Mutating a nanobody against LSm3

The target was the U6 snRNA-associated Sm-like protein LSm3: MADVREGHAVGGDIEEPLDLVRLSLDERLYVKMRNDRELTGRLHGFDQHLNMIMSEVEETVTTLELDEETFEEIYRTTQRTIPMIFIRGDGVILISPSPLRQGHK

The starting nanobody, numbered sequentially rather than by an antibody scheme, was: EVQLVESGGGVVQPGGSLRLSCAASGFTISDYNMYWYRQAAGIERELIASIFLGGLTYYVDSVKGRFTISRDNSENTMYLQMNSLRAEDTGLYYCAASDDDYSNEPNYYWGQGTLVTVSS

Predicted structure:
Amino acid sequence: MADVREGHAVGGDIEEPLDLVRLSLDERLYVKMRNDRELTGRLHGFDQHLNMIMSEVEETVTTLELDEETFEEIYRTTQRTIPMIFIRGDGVILISPSPLRQGHK
Amino acid sequence: EVQLVESGGGVVQPGGSLRLSCAASGFTISDYNMYWYRQAAGIERELIASIFLGGLTYYVDSVKGRFTISRDNSENTMYLQMNSLRAEDTGLYYCAASDDDYSNEPNYYWGQGTLVTVSS
């Protein structure tokens, strides 16, 4: 789980997650959300609470289903492309640079 | 019950300015992501500016630096200040609101549009 900090004063110190996000401005960023939701996209803006705006977003959602006949756990993934998304900071678990897309324009 | 009403459109010369308003009723705009779209003749409606929860804004490149989105929570109204207008800014301008940023299919509420014509 990423170390996410809150309560920082505006305009003062930059905590570790905010430093990473700042360095990723206009670059691709990977964001792990709650509920097995993963997002990769171009970062357009953020604030001190890790609210973020991303474009050209690829979303992957993993769901767990129980097969009613075999009682096996089945993991299903769905993917979609989202032109723009607003990400609430309170749903963010992990933030990482996207090395496959970094520097690519 | 939920309504968005745009106003402030008109005819203006190139280089001029207009301020569009989007008055909301039936909901509180500070709880919603708000958008401006425009539609030129024969073209699909395009997003041009957004203001999100917490006050973050987004602009497409073609309007960045010329247009400013804002909102006044006391008037429950969103604005689009348009400066340095160009002929290609001509079109029907719509405001929109969305109540969800994590759902699979967010619901949008749309206004009826206000016409902006930039011509000499």

Every structure and every effect on binding described here came from computation, not from an experiment.

The first candidate carried N104Y in CDR3 of the nanobody. The starting design could not be placed reliably on LSm3, so N104 had no known partners. Predicted affinity was about the same, and the start remained the incumbent, the best design so far. The placement was still uncertain with tyrosine, giving no sign that the larger aromatic side chain had found a use.

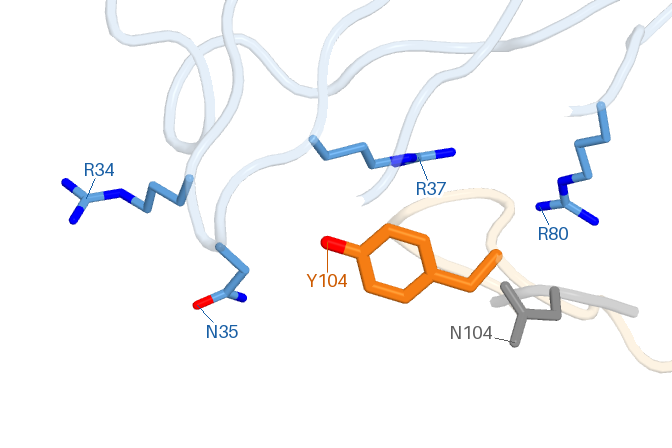
N104Y is shown with the old side chain in gray, the new one in orange, and target residues R34, N35, R37 and R80 in blue. Here and below, any dashes link polar atoms that lie close in one sampled model; the text goes by what most predictions agree on, which may be fewer bonds.

F52L replaced an aromatic ring in CDR2 with a smaller aliphatic side chain, again at a position whose contacts were undefined. This candidate was predicted to bind worse and was set aside. It too lacked a dependable pose, so the structures did not explain the loss.

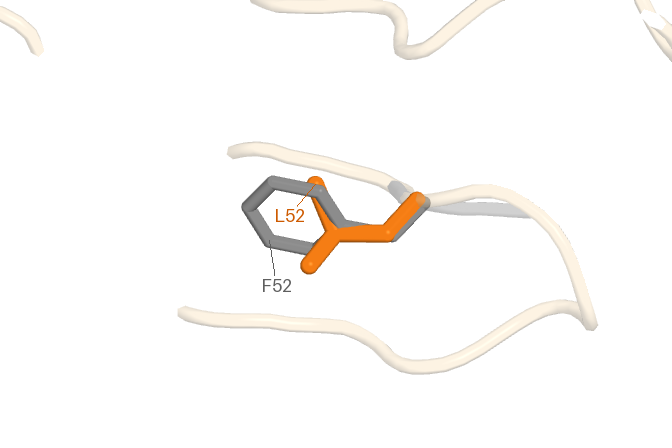
F52L is shown with the old binder laid onto the new pose and no target residue near enough to draw.

S103V exchanged a small polar residue in CDR3, with no assignable contacts, for a branched hydrophobic one. The candidate came out ahead in the prediction and became the incumbent. The nanobody now had a credible pose, in which V103 rested against target I85. Valine favors an extended backbone and I85 lies in a strand, so the mutation may have supplied both a suitable conformation and a nonpolar contact.

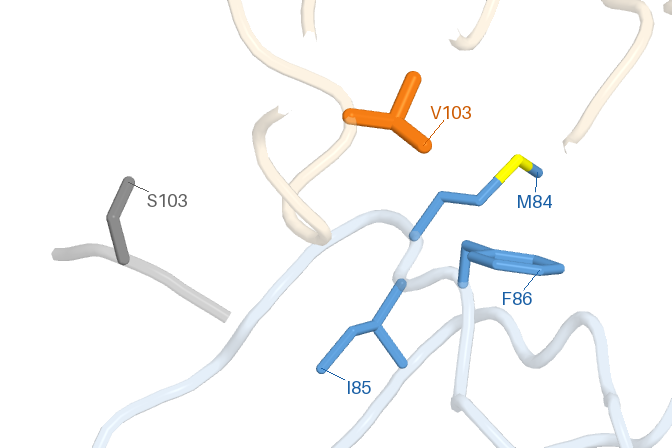
S103V appears beside target M84, I85 and F86, with the old binder laid onto the new pose.

With V103 in place, L53M altered a CDR2 leucine that lay against target F86. Predicted affinity was essentially unchanged, and leucine stayed. Methionine met the same ring, suggesting that two nonpolar side chains of similar size did much the same job there.

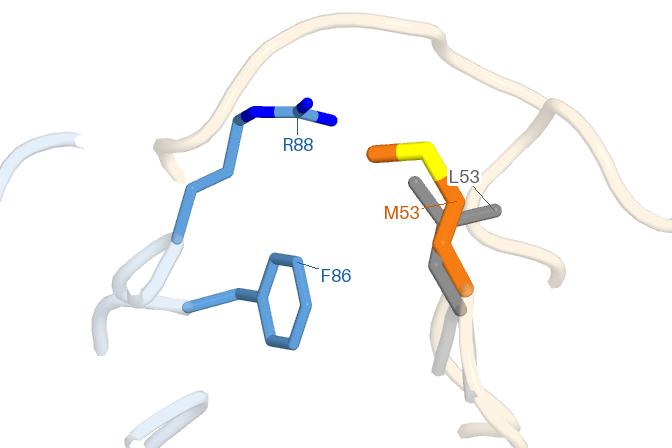
L53M is shown near target F86 and R88.

Y102P changed a CDR3 tyrosine that packed against target R37, R80, I82 and I85 and formed hydrogen bonds with target E59 and R80. The candidate was predicted to bind far more weakly and was dropped. No reliable pose remained. Proline has neither the aromatic surface nor the hydroxyl of tyrosine, and it also constrains the backbone; any of these differences could have contributed.

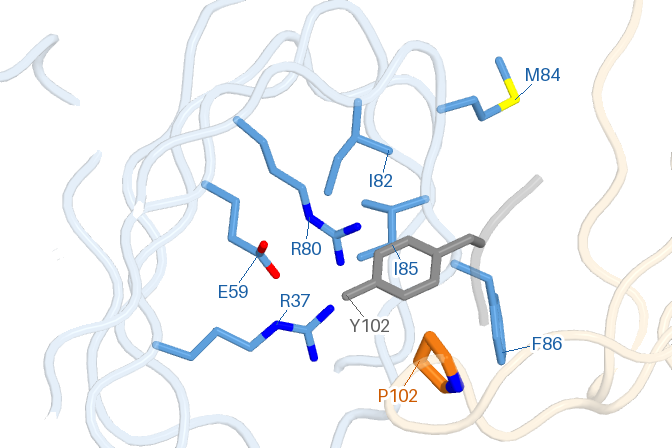
Y102P is laid onto the earlier pose, among target residues including R37, E59, R80, I82 and I85.

L53W put a large aromatic side chain in place of the CDR2 leucine touching target F86. Predicted affinity was higher, making this the new incumbent, with both W53 and V103. Tryptophan kept the F86 contact and also reached target R88. Elsewhere, binder Y58 gained contact with target I53, while binder D101 stopped packing against R88 and formed a salt bridge with target R37. The broad indole probably covered this surface better than leucine or methionine, though the surrounding adjustments may also have helped.

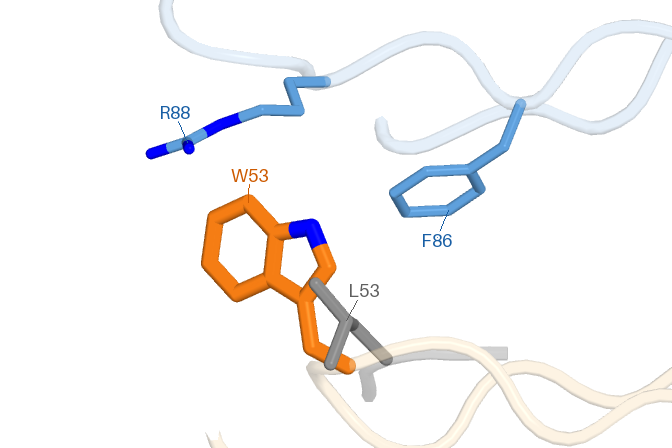
L53W is shown alongside target F86 and R88.

L56E introduced a charge at a CDR2 leucine nestled among target G45, F46, N51, M52 and I53. It came out far behind in the prediction, and the incumbent stood. The variant could not be positioned with confidence. Burying a carboxylate means stripping away its water, and this patch probably offered little in return.

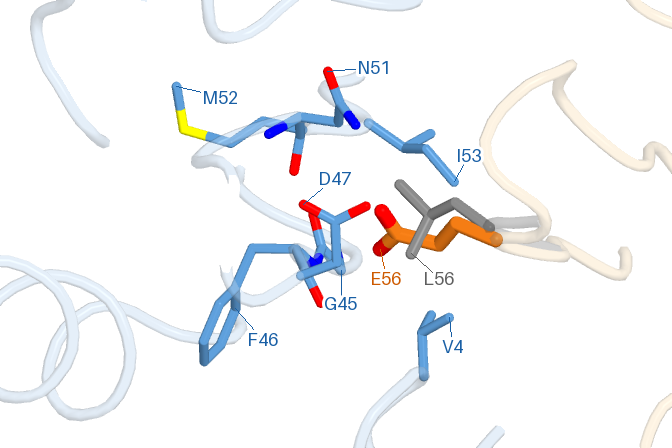
L56E is laid onto the earlier pose near target G45, F46, D47, N51, M52 and I53.

V103D changed the CDR3 valine, which in the incumbent touched target M84 and I85 and shared a backbone hydrogen bond with M84. Predicted affinity was far lower, so valine was retained. The complex no longer had a well-defined arrangement. Aspartate is a poor partner for nonpolar side chains and is less at home in strands, so it may have undermined both the packing and the backbone pairing.

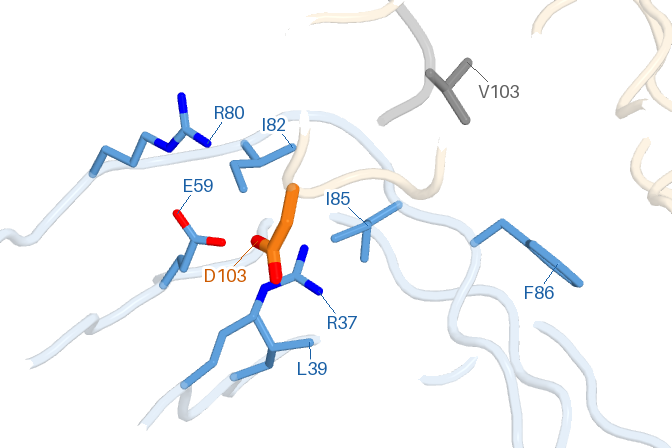
V103D is laid onto the earlier pose, with target residues including R37, I82, I85 and F86.

L56I swapped the CDR2 leucine for its isomer at the patch formed by target G45, F46, N51, M52 and I53. The candidate was predicted to bind much worse and was discarded. Its pose was uncertain, even though size and hydrophobicity had hardly changed. Isoleucine branches closer to the backbone than leucine does, which suggests that this site selected for shape as well as nonpolar character.

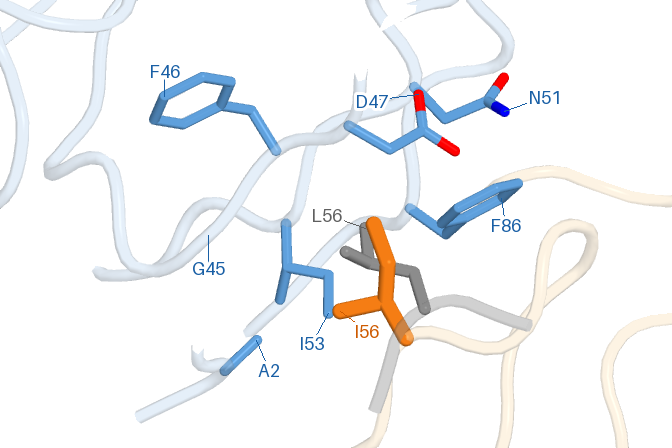
L56I is shown with target residues including G45, F46, D47, N51 and I53.

T57F enlarged a CDR2 threonine that only grazed target I53. Predicted affinity was lower, and threonine stayed. The phenylalanine made no more than the same glancing contact. Meanwhile, in CDR3, D101 lost its salt bridge to target R37, Y102 lost its hydrogen bond to that arginine, and V103 left target I85. The added bulk may have shifted the way the whole nanobody sat.

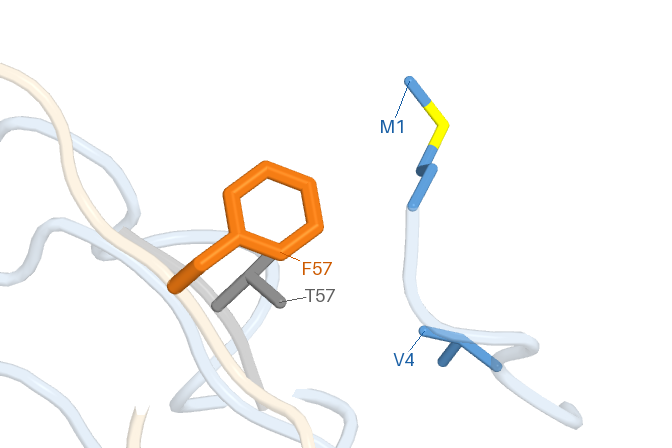
T57F is shown with target M1 and V4.

V103Q placed a longer, neutral polar side chain at the CDR3 position that paired with the backbone of target M84 and packed against M84 and I85. This candidate fell far behind the incumbent in the prediction and was not kept. Like the aspartate variant, it had no trustworthy pose. Charge alone therefore seemed unlikely to explain the pattern, and a preference for a compact, nonpolar, strand-forming residue fitted better.

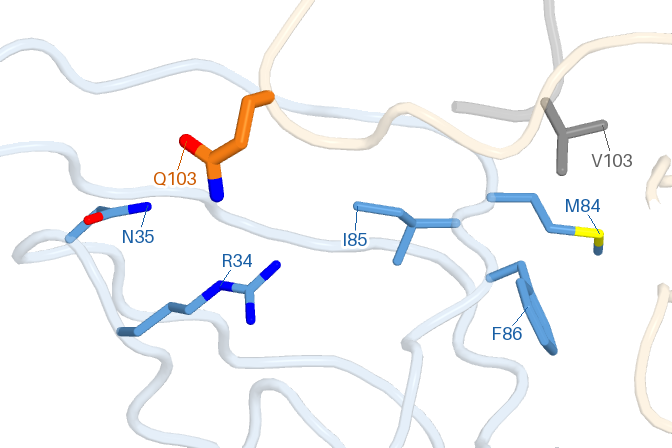
V103Q is laid onto the earlier pose near target R34, N35, M84, I85 and F86.

G54I added a branched side chain to a CDR2 glycine in marginal contact with target D47. The nanobody was predicted to bind much more weakly, and glycine was kept. No convincing placement emerged. Glycine fits tight spaces and allows backbone angles that other residues resist, so it may have mattered to the loop despite touching so little.

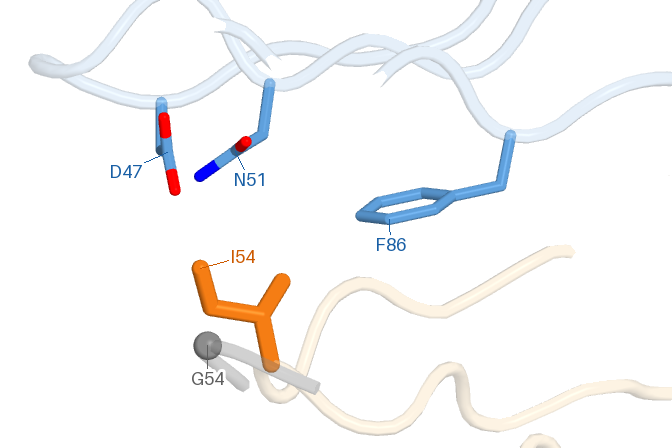
G54I appears near target D47, N51 and F86.

D101I removed the charge from a CDR3 aspartate that formed a salt bridge with target R37 and a backbone hydrogen bond with target F86. It came out behind in the prediction, leaving the incumbent in place. Isoleucine preserved the backbone bond and made contact with target I85, but could not form the salt bridge. The new nonpolar packing apparently did not repay the loss of a charge pair.

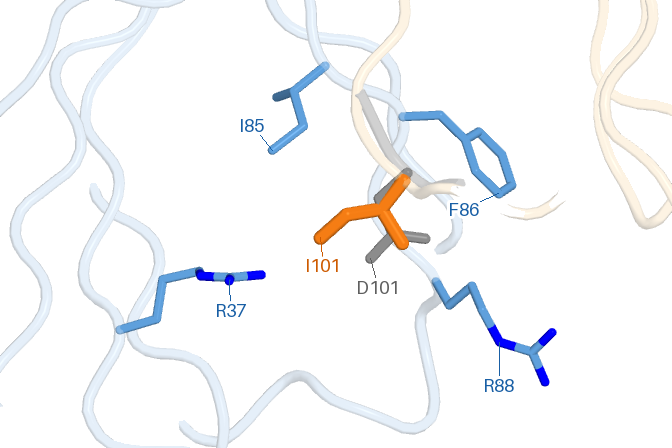
D101I is shown among target R37, I85, F86 and R88.

N33Y changed a CDR1 asparagine that just brushed target F86. The candidate was predicted to bind worse and was not carried forward. Tyrosine did pack against F86, but binder L56 lost its packing with target N51, binder Y102 with target E59, and binder V103 with target I85. Making room for the long ring may have cost more across the interface than it gained locally.

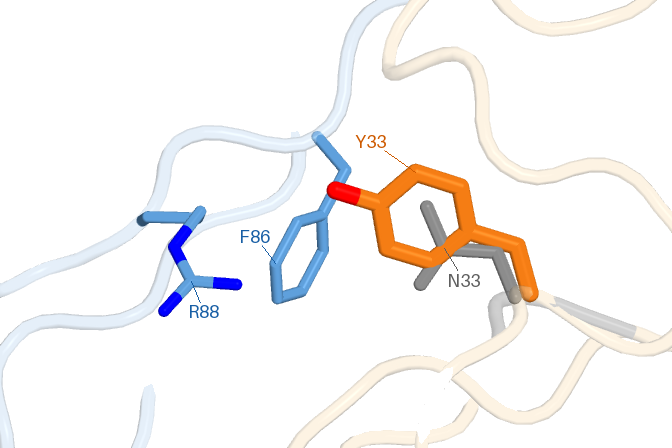
N33Y is shown beside target F86 and R88.

L56S shortened the CDR2 leucine that contacted target G45, F46, N51, M52 and I53. Predicted affinity was much lower, and leucine again stayed. The binding geometry became uncertain, probably because serine was too small and polar to fill the site. Together with glutamate and isoleucine, it pointed to a close fit around leucine.

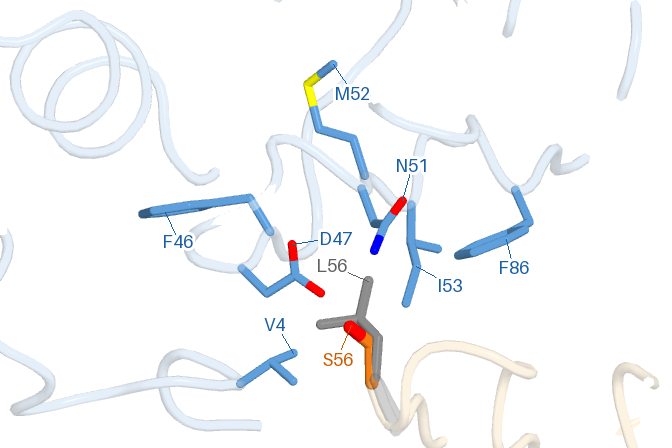
L56S is laid onto the earlier pose, with target residues including F46, D47, N51, M52 and I53.

Y102T substituted a small hydroxyl-bearing residue for the CDR3 tyrosine, which in this incumbent was hydrogen-bonded to target R37, E59 and R80 and lay against E59, R80, I82 and I85. The candidate was predicted to bind far worse and was rejected. It had no dependable pose. Threonine has a hydroxyl but lacks the ring and the reach, so the earlier loss with proline probably reflected more than backbone strain.

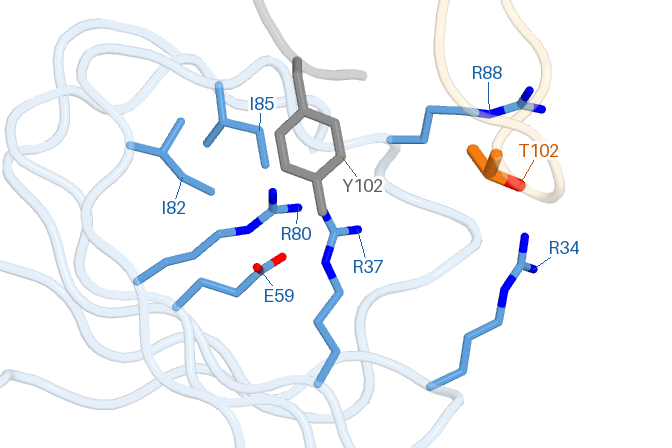
Y102T is laid onto the earlier pose near target R37, E59, R80, I82 and I85.

G54D put an acidic side chain on the CDR2 glycine that skimmed target D47. In the prediction it came out far behind, and the incumbent was unchanged. Its position on the target was unresolved. Repulsion from D47 was possible, but uncharged isoleucine had also fared badly, making a need for glycine's small size or backbone freedom the simpler inference.

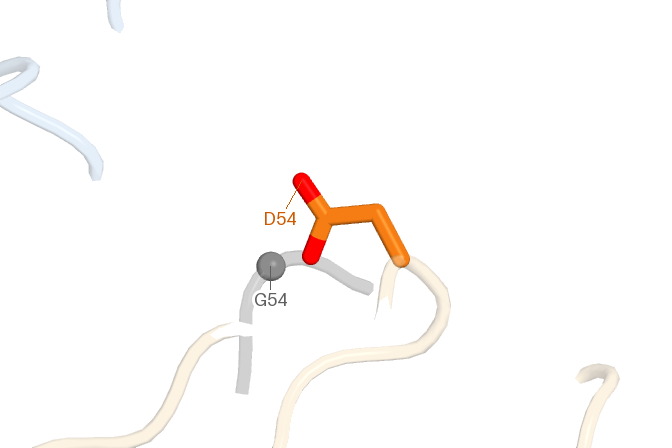
G54D is shown with no target residue close enough to be drawn.

N33H introduced an imidazole ring at the CDR1 asparagine that lightly touched target F86. This candidate was predicted to bind far more tightly and became the incumbent. H33 packed against F86, and binder D101 settled against target F86 and R88, with R88 replacing R37 as its salt-bridge partner. Binder W53 gave up its contact with target R88, as did binder Y58 with target I53. Histidine may have been large enough to engage F86 yet compact enough to fit where tyrosine did not, although these traded contacts did not fully explain the size of the gain.

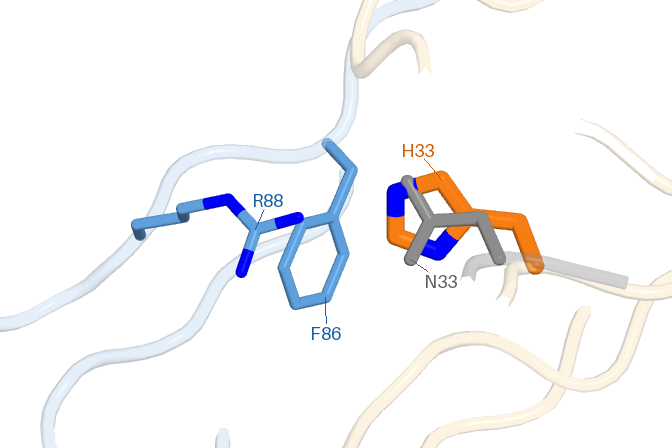
N33H appears next to target F86 and R88.

H33G removed the CDR1 side chain that now rested on target F86. Predicted affinity was far lower, so histidine was retained. Glycine made no consistent contact with the target. Binder Y102 gained packing against target R37 and binder V103 against target I85, but these apparently could not compensate, supporting a direct role for the histidine ring.

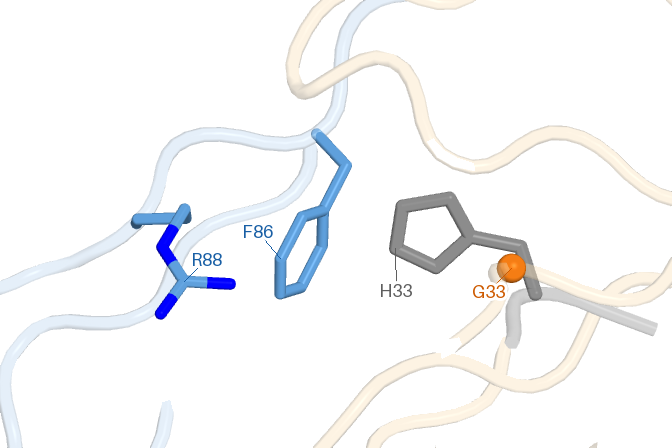
H33G is shown with target F86 and R88.

The best design overall combined N33H, L53W and S103V. It was predicted to bind far better than the start, with moderate confidence in the modelled interface. Its sequence was: EVQLVESGGGVVQPGGSLRLSCAASGFTISDYHMYWYRQAAGIERELIASIFWGGLTYYVDSVKGRFTISRDNSENTMYLQMNSLRAEDTGLYYCAASDDDYVNEPNYYWGQGTLVTVSS

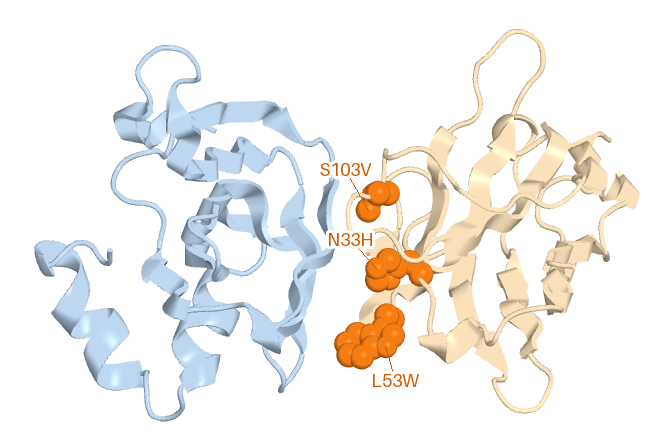
The whole final complex is shown with the target in pale blue, the binder in pale orange, and the side chains that differ from the start as orange spheres.

Taken together, the predictions favored a binder whose CDR3 paired with the target strand running from M84 to F86, through backbone hydrogen bonds from binder positions 101 and 103. At 103 they preferred compact, nonpolar valine, lying against target M84, to serine, aspartate or glutamine. At 101 they preferred aspartate, able to pair with a target arginine, to isoleucine. Between these, binder Y102 supplied a ring for target I82 and I85 and hydrogen bonds to target R37, E59 and R80, and neither proline nor threonine could stand in for it.

Around target F86, the predictions favored a cluster of binder rings: histidine at 33, phenylalanine at 52 and tryptophan at 53. Size had to suit each position, since a large ring helped at 53 while tyrosine hurt at 33. The patch around target F46 and I53 was best served by leucine at binder position 56, with glycine kept at 54. Binder Y58 also touched target H44 and M84, though it was never varied.

The changes to avoid, by these predictions, were polar side chains at binder positions 56 and 103, altered branching at 56, added bulk at 54 or 57, and removal of the rings at 33, 52 or 102. A new local contact did not guarantee higher predicted affinity, and each mutation had to be judged along with its effects on the rest of the interface.